Shaping a nanobody against OLC1v1015554C1

A proline sits near the start of a helix in OLC1v1015554C1, a protein from Oldenlandia corymbosa var. corymbosa. That helix and its neighbouring loops, strand and second helix form the site for a 123-residue nanobody. Every structure and binding outcome here is a computational prediction, not a measurement.

The target sequence, possibly one domain of the protein: MKMAMPKFEISFASSAQSVWMLILTLYFLAAGNGSMAVTMDAYLVFIDQPNGQEIMPFAVQILSSVLDSPTAAVKAIEYVQTFTGPGFSAVLTRDQASQLQSQPGVLSVEKTKKFSLD

The starting nanobody: QVQLQESGGGLVQAGGSLRLTCALSERVSSNYMLGWFRQPPGKEREFVASLILSLGFIHYTDSVKGRFTISRDNAENTLYLQMNSLKTEDTAVYYCAAIYLSNSRTRPYEEYWGQGTQVTVSS

Structure prediction before any mutation:
């Protein structure tokens, strides 16, 4: 068996399903009037991080309750950070971000301001 | 780098039980999430169960809650899926996976997959 090129074969089976969902979402945004399309924005999520635990596993745990799978959770995360407090940035729908606010371990959820528009 | 091999699949009557085993080629660090996925006939692969090692956090898809149990034996580098009260809709190829989780922005995650084991639930 070829060694499945383990660095990027996330994109293969599990990634194909997650990528397909993302592609469909982007397709609706690009093609639609926006009224039926699901809009995704970046959100900065501050967390009550357990002592001695890394942010990424905890972020995946939190997002797994809001997204369809832990794989979708991993793909939604843009970055983790500690500068203003432990947290992560994730690309989410408004409904998903709203659900996050009630999740154990979430201190706040803030929509990230996009660059200035035209 | 880590290789995974599933076993324990087979044919079972509805209402029955099976225990799937996933052997990992090496011990993985606590930065891993381990999981089970399945691909029903004619459908895309779907999530079943996961275990985030550093947190001891377990997550199940809704359709298997209360019937399936994920567990592991760290000494044997083995992940298990105990499947009880099996239904015909549980028929699928079952895959185990190891997903490396990292705070690194250049390598935030990496996935390793097994080759799958067939589970067939007859009515």
């Amino acid at each position: 068996m070829k060694m499945a090129m383990p660095k990027f074969e996330i994109s293969f089976a599990s990634s194909a399903q997650s990528v397909w969902m993302l592609i469909l979402t982007l397709y609706f945004l690009a093609a639609g009037n926006g009224s039926m399309a699901v809009t995704m924005d970046a959100y900065l999520v501050f967390i009550d991080q357990p002592n001695g635990q890394e942010i990424m596993p905890f972020a995946v745990q939190i997002l797994s309750s809001v997204l369809d799978s832990p794989t979708a959770a991993v793909k939604a995360i843009e970055y983790v950070q500690t500068f203003t407090g432990p947290g992560f940035s994730a690309v989410l729908t408004r409904d998903q971000a709203s659900q996050l606010q009630s999740q154990p371990g979430v201190l706040s959820v803030e929509k990230t301001k996009k660059f200035s528009l035209d | 780098q880590v290789q995974l091999q599933e076993s324990g699949g087979g044919l079972v009557q509805a209402g029955g039980s099976l225990r799937l085993t996933c052997a990992l080629s090496e011990r993985v660090s606590s930065n891993y999430m381990l999981g089970w996925f399945r691909q029903p006939p004619g459908k895309e692969r779907e999530f079943v169960a996961s275990l985030i090692l550093s947190l001891g956090f377990i997550h199940y898809t809704d359709s298997v809650k209360g019937r399936f149990t994920i567990s592991r034996d760290n000494a044997e580098n083995t992940l298990y899926l105990q499947m009880n009260s099996l239904k015909t809709e549980d028929t699928a190829v079952y895959y185990c996976a190891a997903i490396y989780l990292s705070n690194s922005r250049t390598r935030p995650y990496e996935e390793y997959w097994g080759q799958g084991t067939q589970v067939t639930v007859s009515s």

Numbering is sequential along each chain, with no antibody scheme. Mutations are always in the binder, and each variant is compared with the parent, the best design so far.

In CDR3, Y109 rests against target I10 and V74. With a budget only for variants predicted to bind better, does Y109R qualify? It doesn't; predicted binding is flat. The pose shifts, and arginine keeps V74 while hydrogen bonding to the backbone of target V74 and I77. These bonds may just offset the lost ring packing.

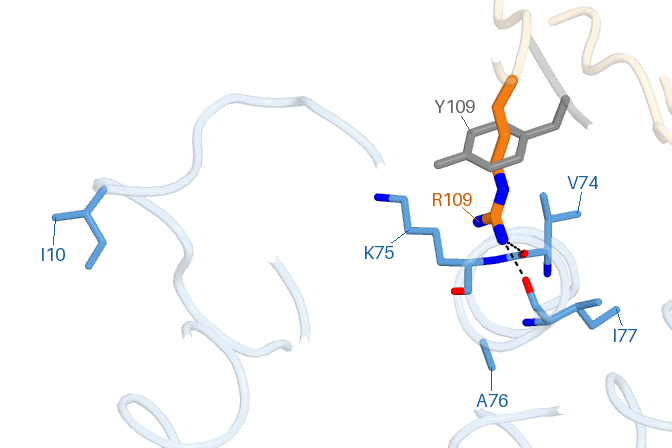
Y109R near target I10, V74 and I77, with the old side chain gray, the new one orange and target residues blue. Each close-up shows one of several predicted models, with close polar atoms joined by dashes; the text counts only contacts that most of the models share.

N31 in CDR1 grazes target E54, while L55 in CDR2 lies against target Q53, P57, F58 and Q61. What do N31Y and L55N together do to affinity? Nothing meaningful; predicted affinity holds steady. In a shifted pose, tyrosine leans on E54, and asparagine hydrogen bonds to Q53 and Q61 but leaves P57 and F58. Polar contacts seem to replace nonpolar ones at about equal value.

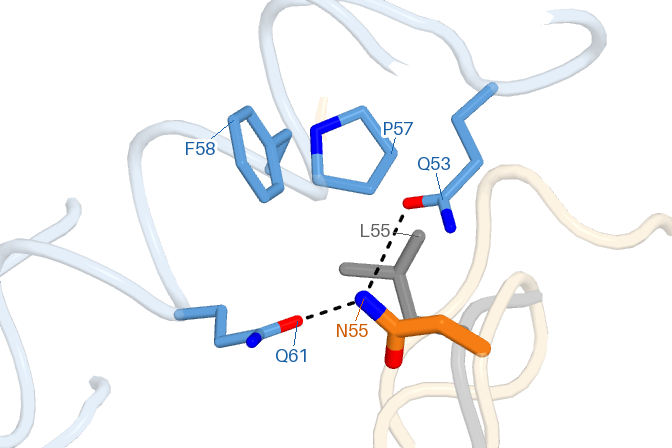
L55N beside target Q53, P57, F58 and Q61.

In CDR3, P108 has no steady target contact and E111 only brushes target I10. What happens to binding with P108V and E111L? It probably deteriorates. The complex cannot be placed with confidence, so there are no new contacts to read. Either mutation might disturb the loop's shape.

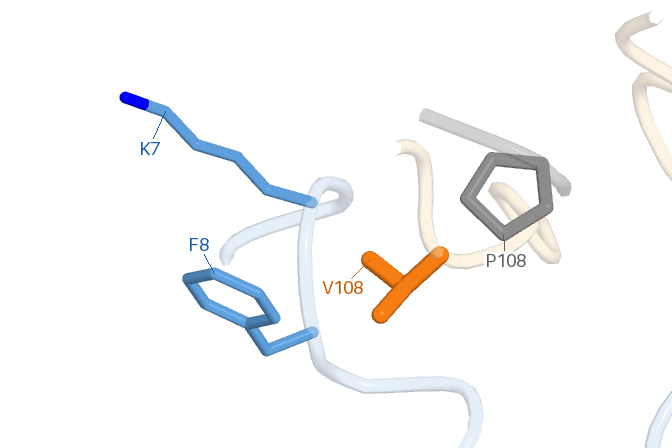
P108V near target K7 and F8.

L55R replaces the leucine against target Q53, P57, F58 and Q61, and E111K reverses the charge near target I10. Which way does affinity move? Sharply downward in the prediction, with no reliable pose. A long, charged arginine may suit the proline and phenylalanine surface poorly, but losing E111 could matter too.

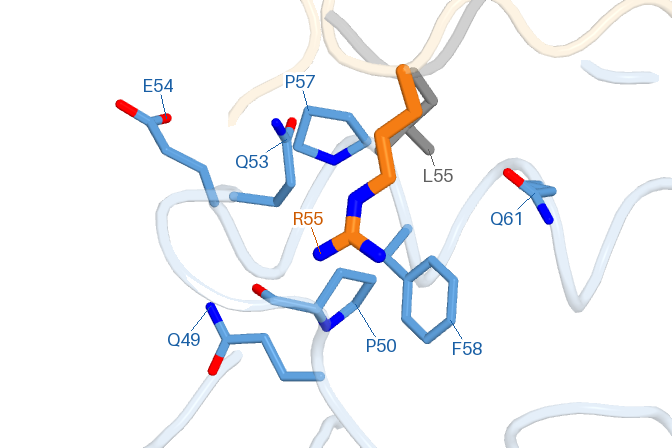
L55R among target Q53, P57, F58 and Q61.

S54 in CDR2 lightly touches target Q53 and P57, and E110 in CDR3 makes no lasting contact. Do S54Y and E110V compromise binding relative to the parent? Yes, they are predicted to, and the pose becomes uncertain. Tyrosine may be too large here, though its effect cannot be separated from the valine's.

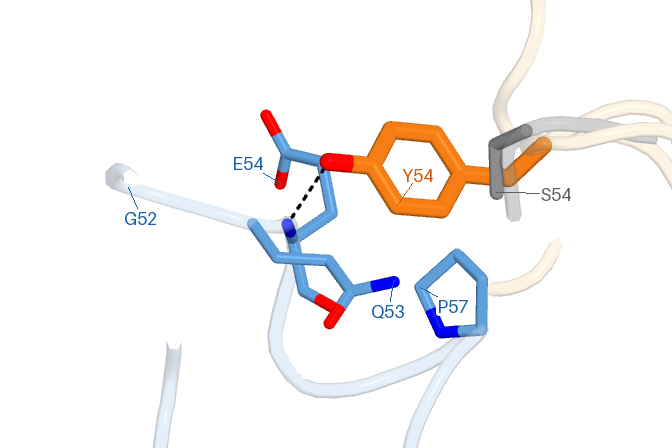
S54Y near target Q53, E54 and P57.

S102 in CDR3 just reaches target M56. If S102Y were made, would binding suffer? Yes, it is expected to, and no dependable pose emerges. This mutation comes alone, which suggests that a large ring is hard to accommodate near the start of the target helix.

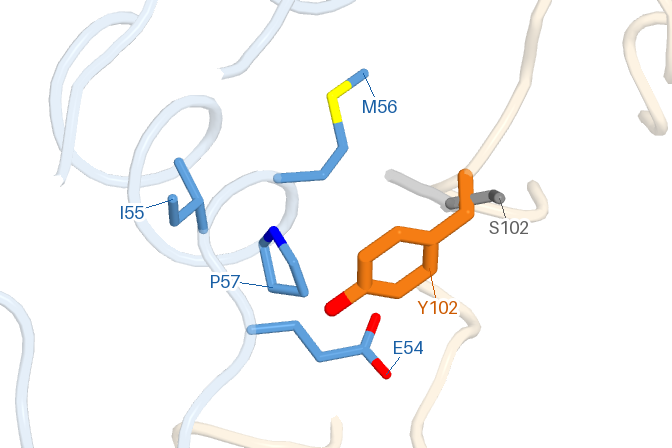
S102Y beside target E54, I55, M56 and P57.

N103 in CDR3 hydrogen bonds to the backbone of target M56 and packs against target V80. Does N103D earn a place in the budget? It does; predicted binding goes up, and this variant becomes the parent. Aspartate hydrogen bonds to the backbone of target I55 and M56, makes a backbone hydrogen bond with target E54, and packs against E54, I55 and V80. Binder S54 also gains hydrogen bonds to target Q53, and binder S102 to E54. The first turn of a helix exposes backbone NH groups that suit a carboxylate, which plausibly outweighs the like charge on E54.

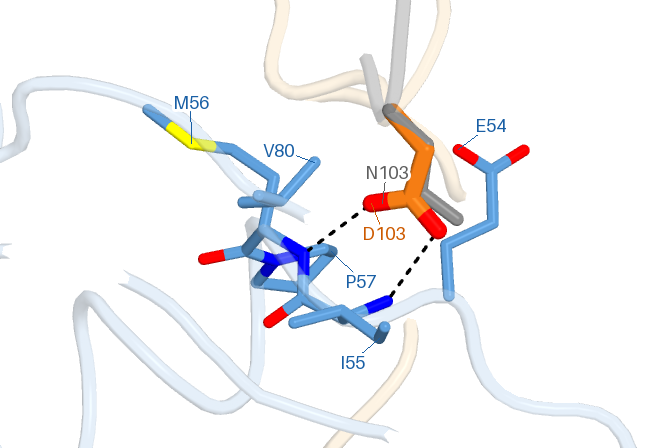
N103D with target E54, I55, M56 and V80.

Binder N31 now hydrogen bonds to target E54, and I52 in CDR2 sits against target P57, V60 and Q61. What do N31W and I52Y do to affinity? They lower it greatly in the model, leaving no trustworthy pose. Tyrosine may crowd the helix face that isoleucine fits, while tryptophan may cost the bond to E54.

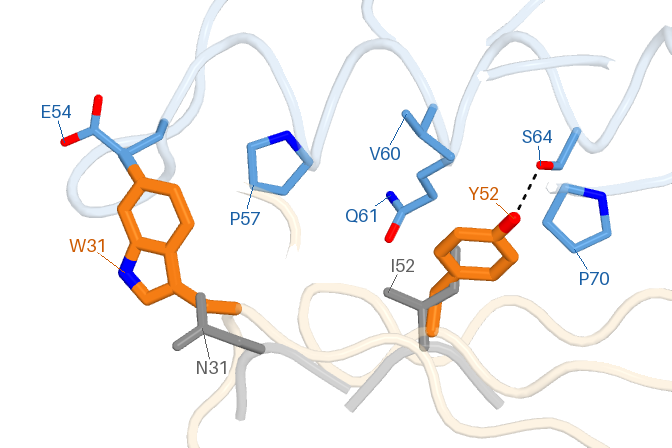
I52Y and N31W near target E54, P57, V60 and Q61.

S50 in CDR2 skims target P70, and L101 in CDR3 presses on target P57 and V60. What happens when the binder carries S50K and L101I? Binding probably deteriorates a great deal, and the pose is unresolved. Lysine may bring a charge into a tight space, or isoleucine's earlier branch may spoil the fit.

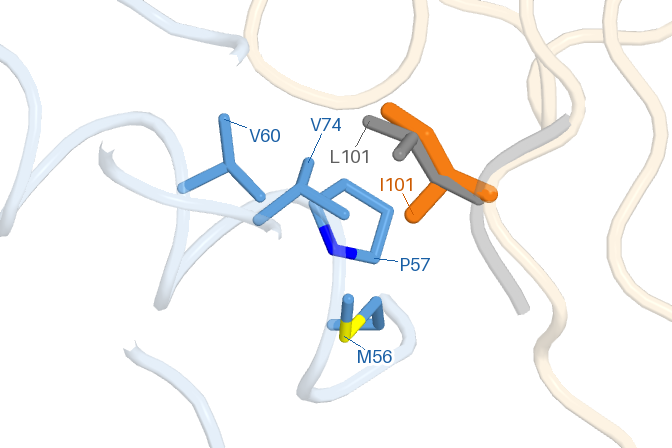
L101I near target M56, P57, V60 and V74.

Binder S54 and S102 hydrogen bond to target Q53 and E54, respectively. In which direction do S54T and S102R move affinity? Steeply downward, by prediction, without a credible pose. Arginine could in principle pair with E54, but its bulk, like tyrosine's, may not fit at 102. The threonine may contribute as well.

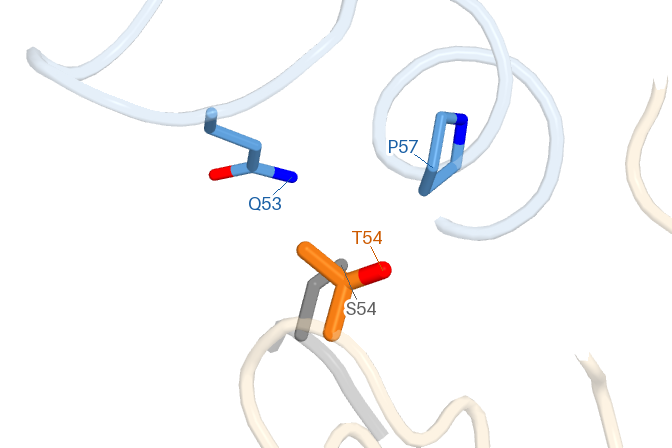
S54T beside target Q53 and P57.

Binder L55 still covers target Q53, P57, F58 and Q61, and binder F57 lies against Q61. Do L55I and F57N compromise binding? No, they are a predicted improvement, and both enter the parent. Isoleucine keeps P57, F58 and Q61, and asparagine adds a hydrogen bond to Q61. Binder S54 loses its bonds to Q53, and binder L101 leaves P57. Pairing an amide with glutamine while retaining nonpolar cover may explain the gain, though neither mutation is tested alone.

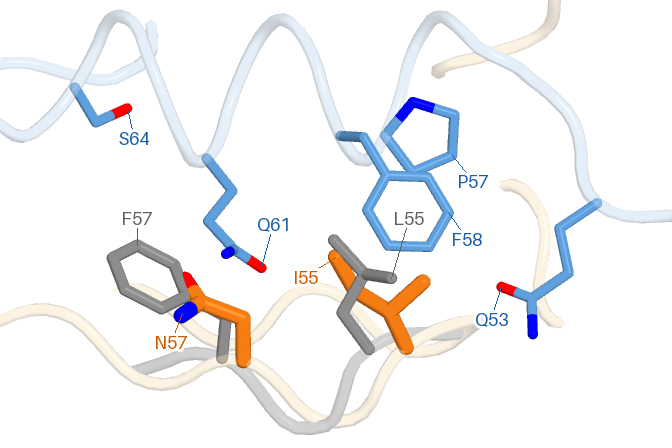
L55I and F57N with target Q53, P57, F58 and Q61.

Neither T106 nor P108 in CDR3 touches the target consistently. If T106V and P108D were made, would binding suffer? No, it is predicted to improve, and the pair is carried forward. The pose shifts and valine settles against target M56, I77 and V80, while binder S102 loses its bond to target E54. Aspartate finds no steady partner. Swapping threonine's hydroxyl for a methyl suits this nonpolar patch, but removing the proline may also help the loop reach it.

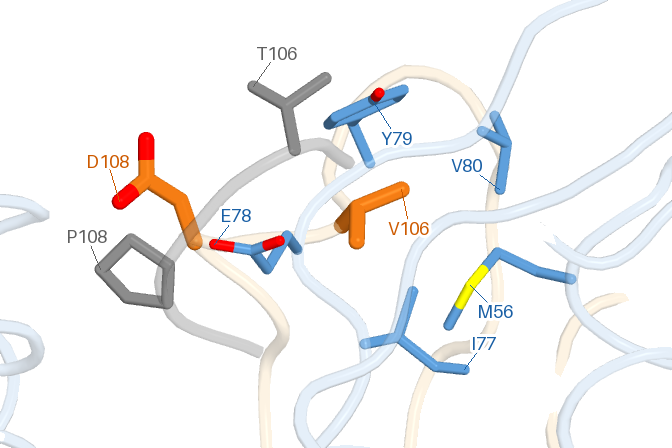
T106V and P108D near target M56, I77, E78 and V80.

Binder S54 now only grazes target P57. Does S54T alone qualify for the budget? It doesn't; predicted binding goes down. Threonine touches P57 just as lightly, so the contacts do not explain the loss.

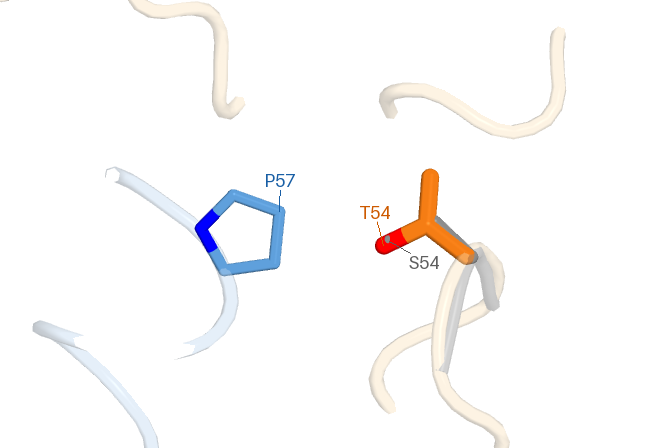
S54T next to target P57.

Binder N31 is again only in light contact with target E54. What does N31R do to affinity? It lowers the predicted affinity. Arginine forms a salt bridge with E54, but binder L101 loses its packing on target M56. An exposed charge pair may be worth less than that nonpolar contact.

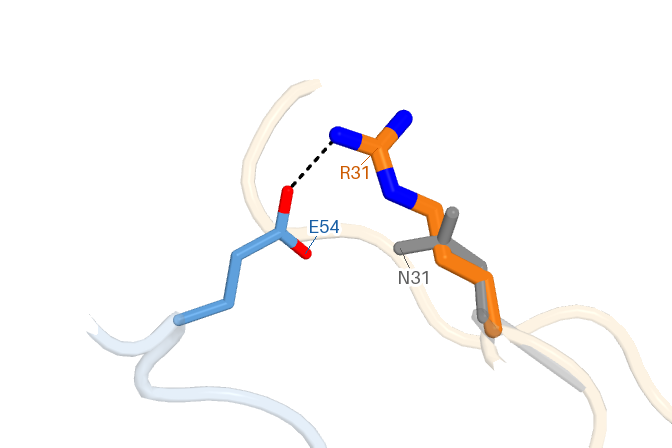
N31R with target E54.

Binder I52 remains against target P57, V60 and Q61, and R107 in CDR3 rests on target E78. What happens to binding with I52Y and R107E? It probably deteriorates severely, and no convincing pose is found. Both variants with tyrosine at 52 fare very poorly, hinting at crowding, but a glutamate facing E78 could also be repelled.

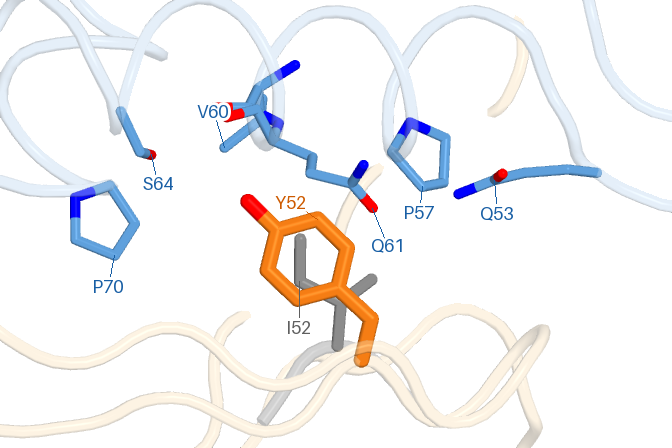
I52Y near target P57, V60 and Q61.

Binder L101 nestles against target M56 and V60. Which way does affinity move with L101K? Far downward in the prediction, with the pose left in doubt. Lysine would put a charge against nonpolar side chains, a likely reason for the loss.

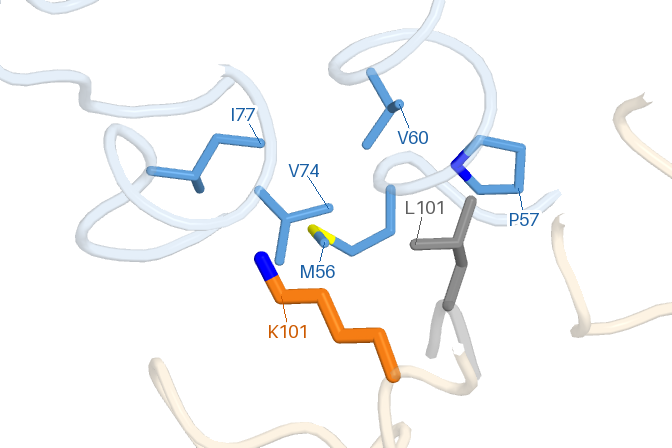
L101K near target M56, P57, V60 and V74.

The best design overall carries L55I, F57N, N103D, T106V and P108D. It is predicted to bind far better than the start, with a confidently modelled interface.

Its sequence: QVQLQESGGGLVQAGGSLRLTCALSERVSSNYMLGWFRQPPGKEREFVASLILSIGNIHYTDSVKGRFTISRDNAENTLYLQMNSLKTEDTAVYYCAAIYLSDSRVRDYEEYWGQGTQVTVSS

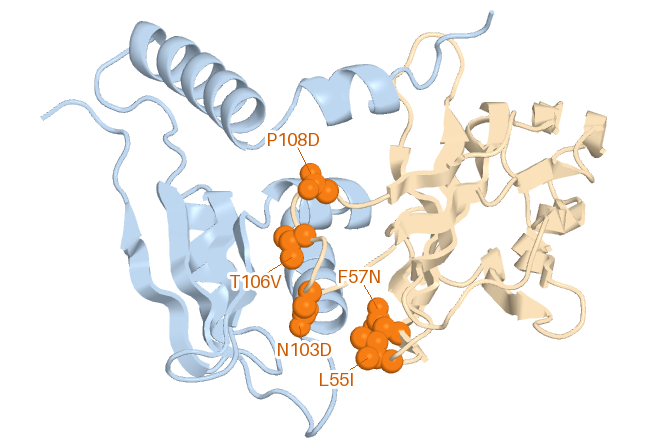
The final complex, with the target pale blue, the binder pale orange and side chains that differ from the start as orange spheres.

The predictions favor compact nonpolar side chains along the target's helix face: binder I52 against P57, V60 and Q61, binder I55 against P57 and F58, and binder L101 against M56 and V60. Binder V106 extends this cover to target I77 and V80. Binder M33, F37 and F47, never mutated here, meet the target around S69, P70 and T71, while binder R107 rests on E78 and Y109 on V74, where arginine does about as well.

Among polar groups, the predictions favor aspartate at binder 103, facing the backbone of target I55 and M56, and, in combination with isoleucine at 55, asparagine at binder 57 facing target Q61. They favor keeping serine at binder 54 and 102, and avoiding lysine at 101 or arginine at 31, despite the latter's salt bridge. Tyrosine at 52, arginine at 55, lysine at 50 and replacements of E111 also look unfavorable, though these are seen only alongside other mutations.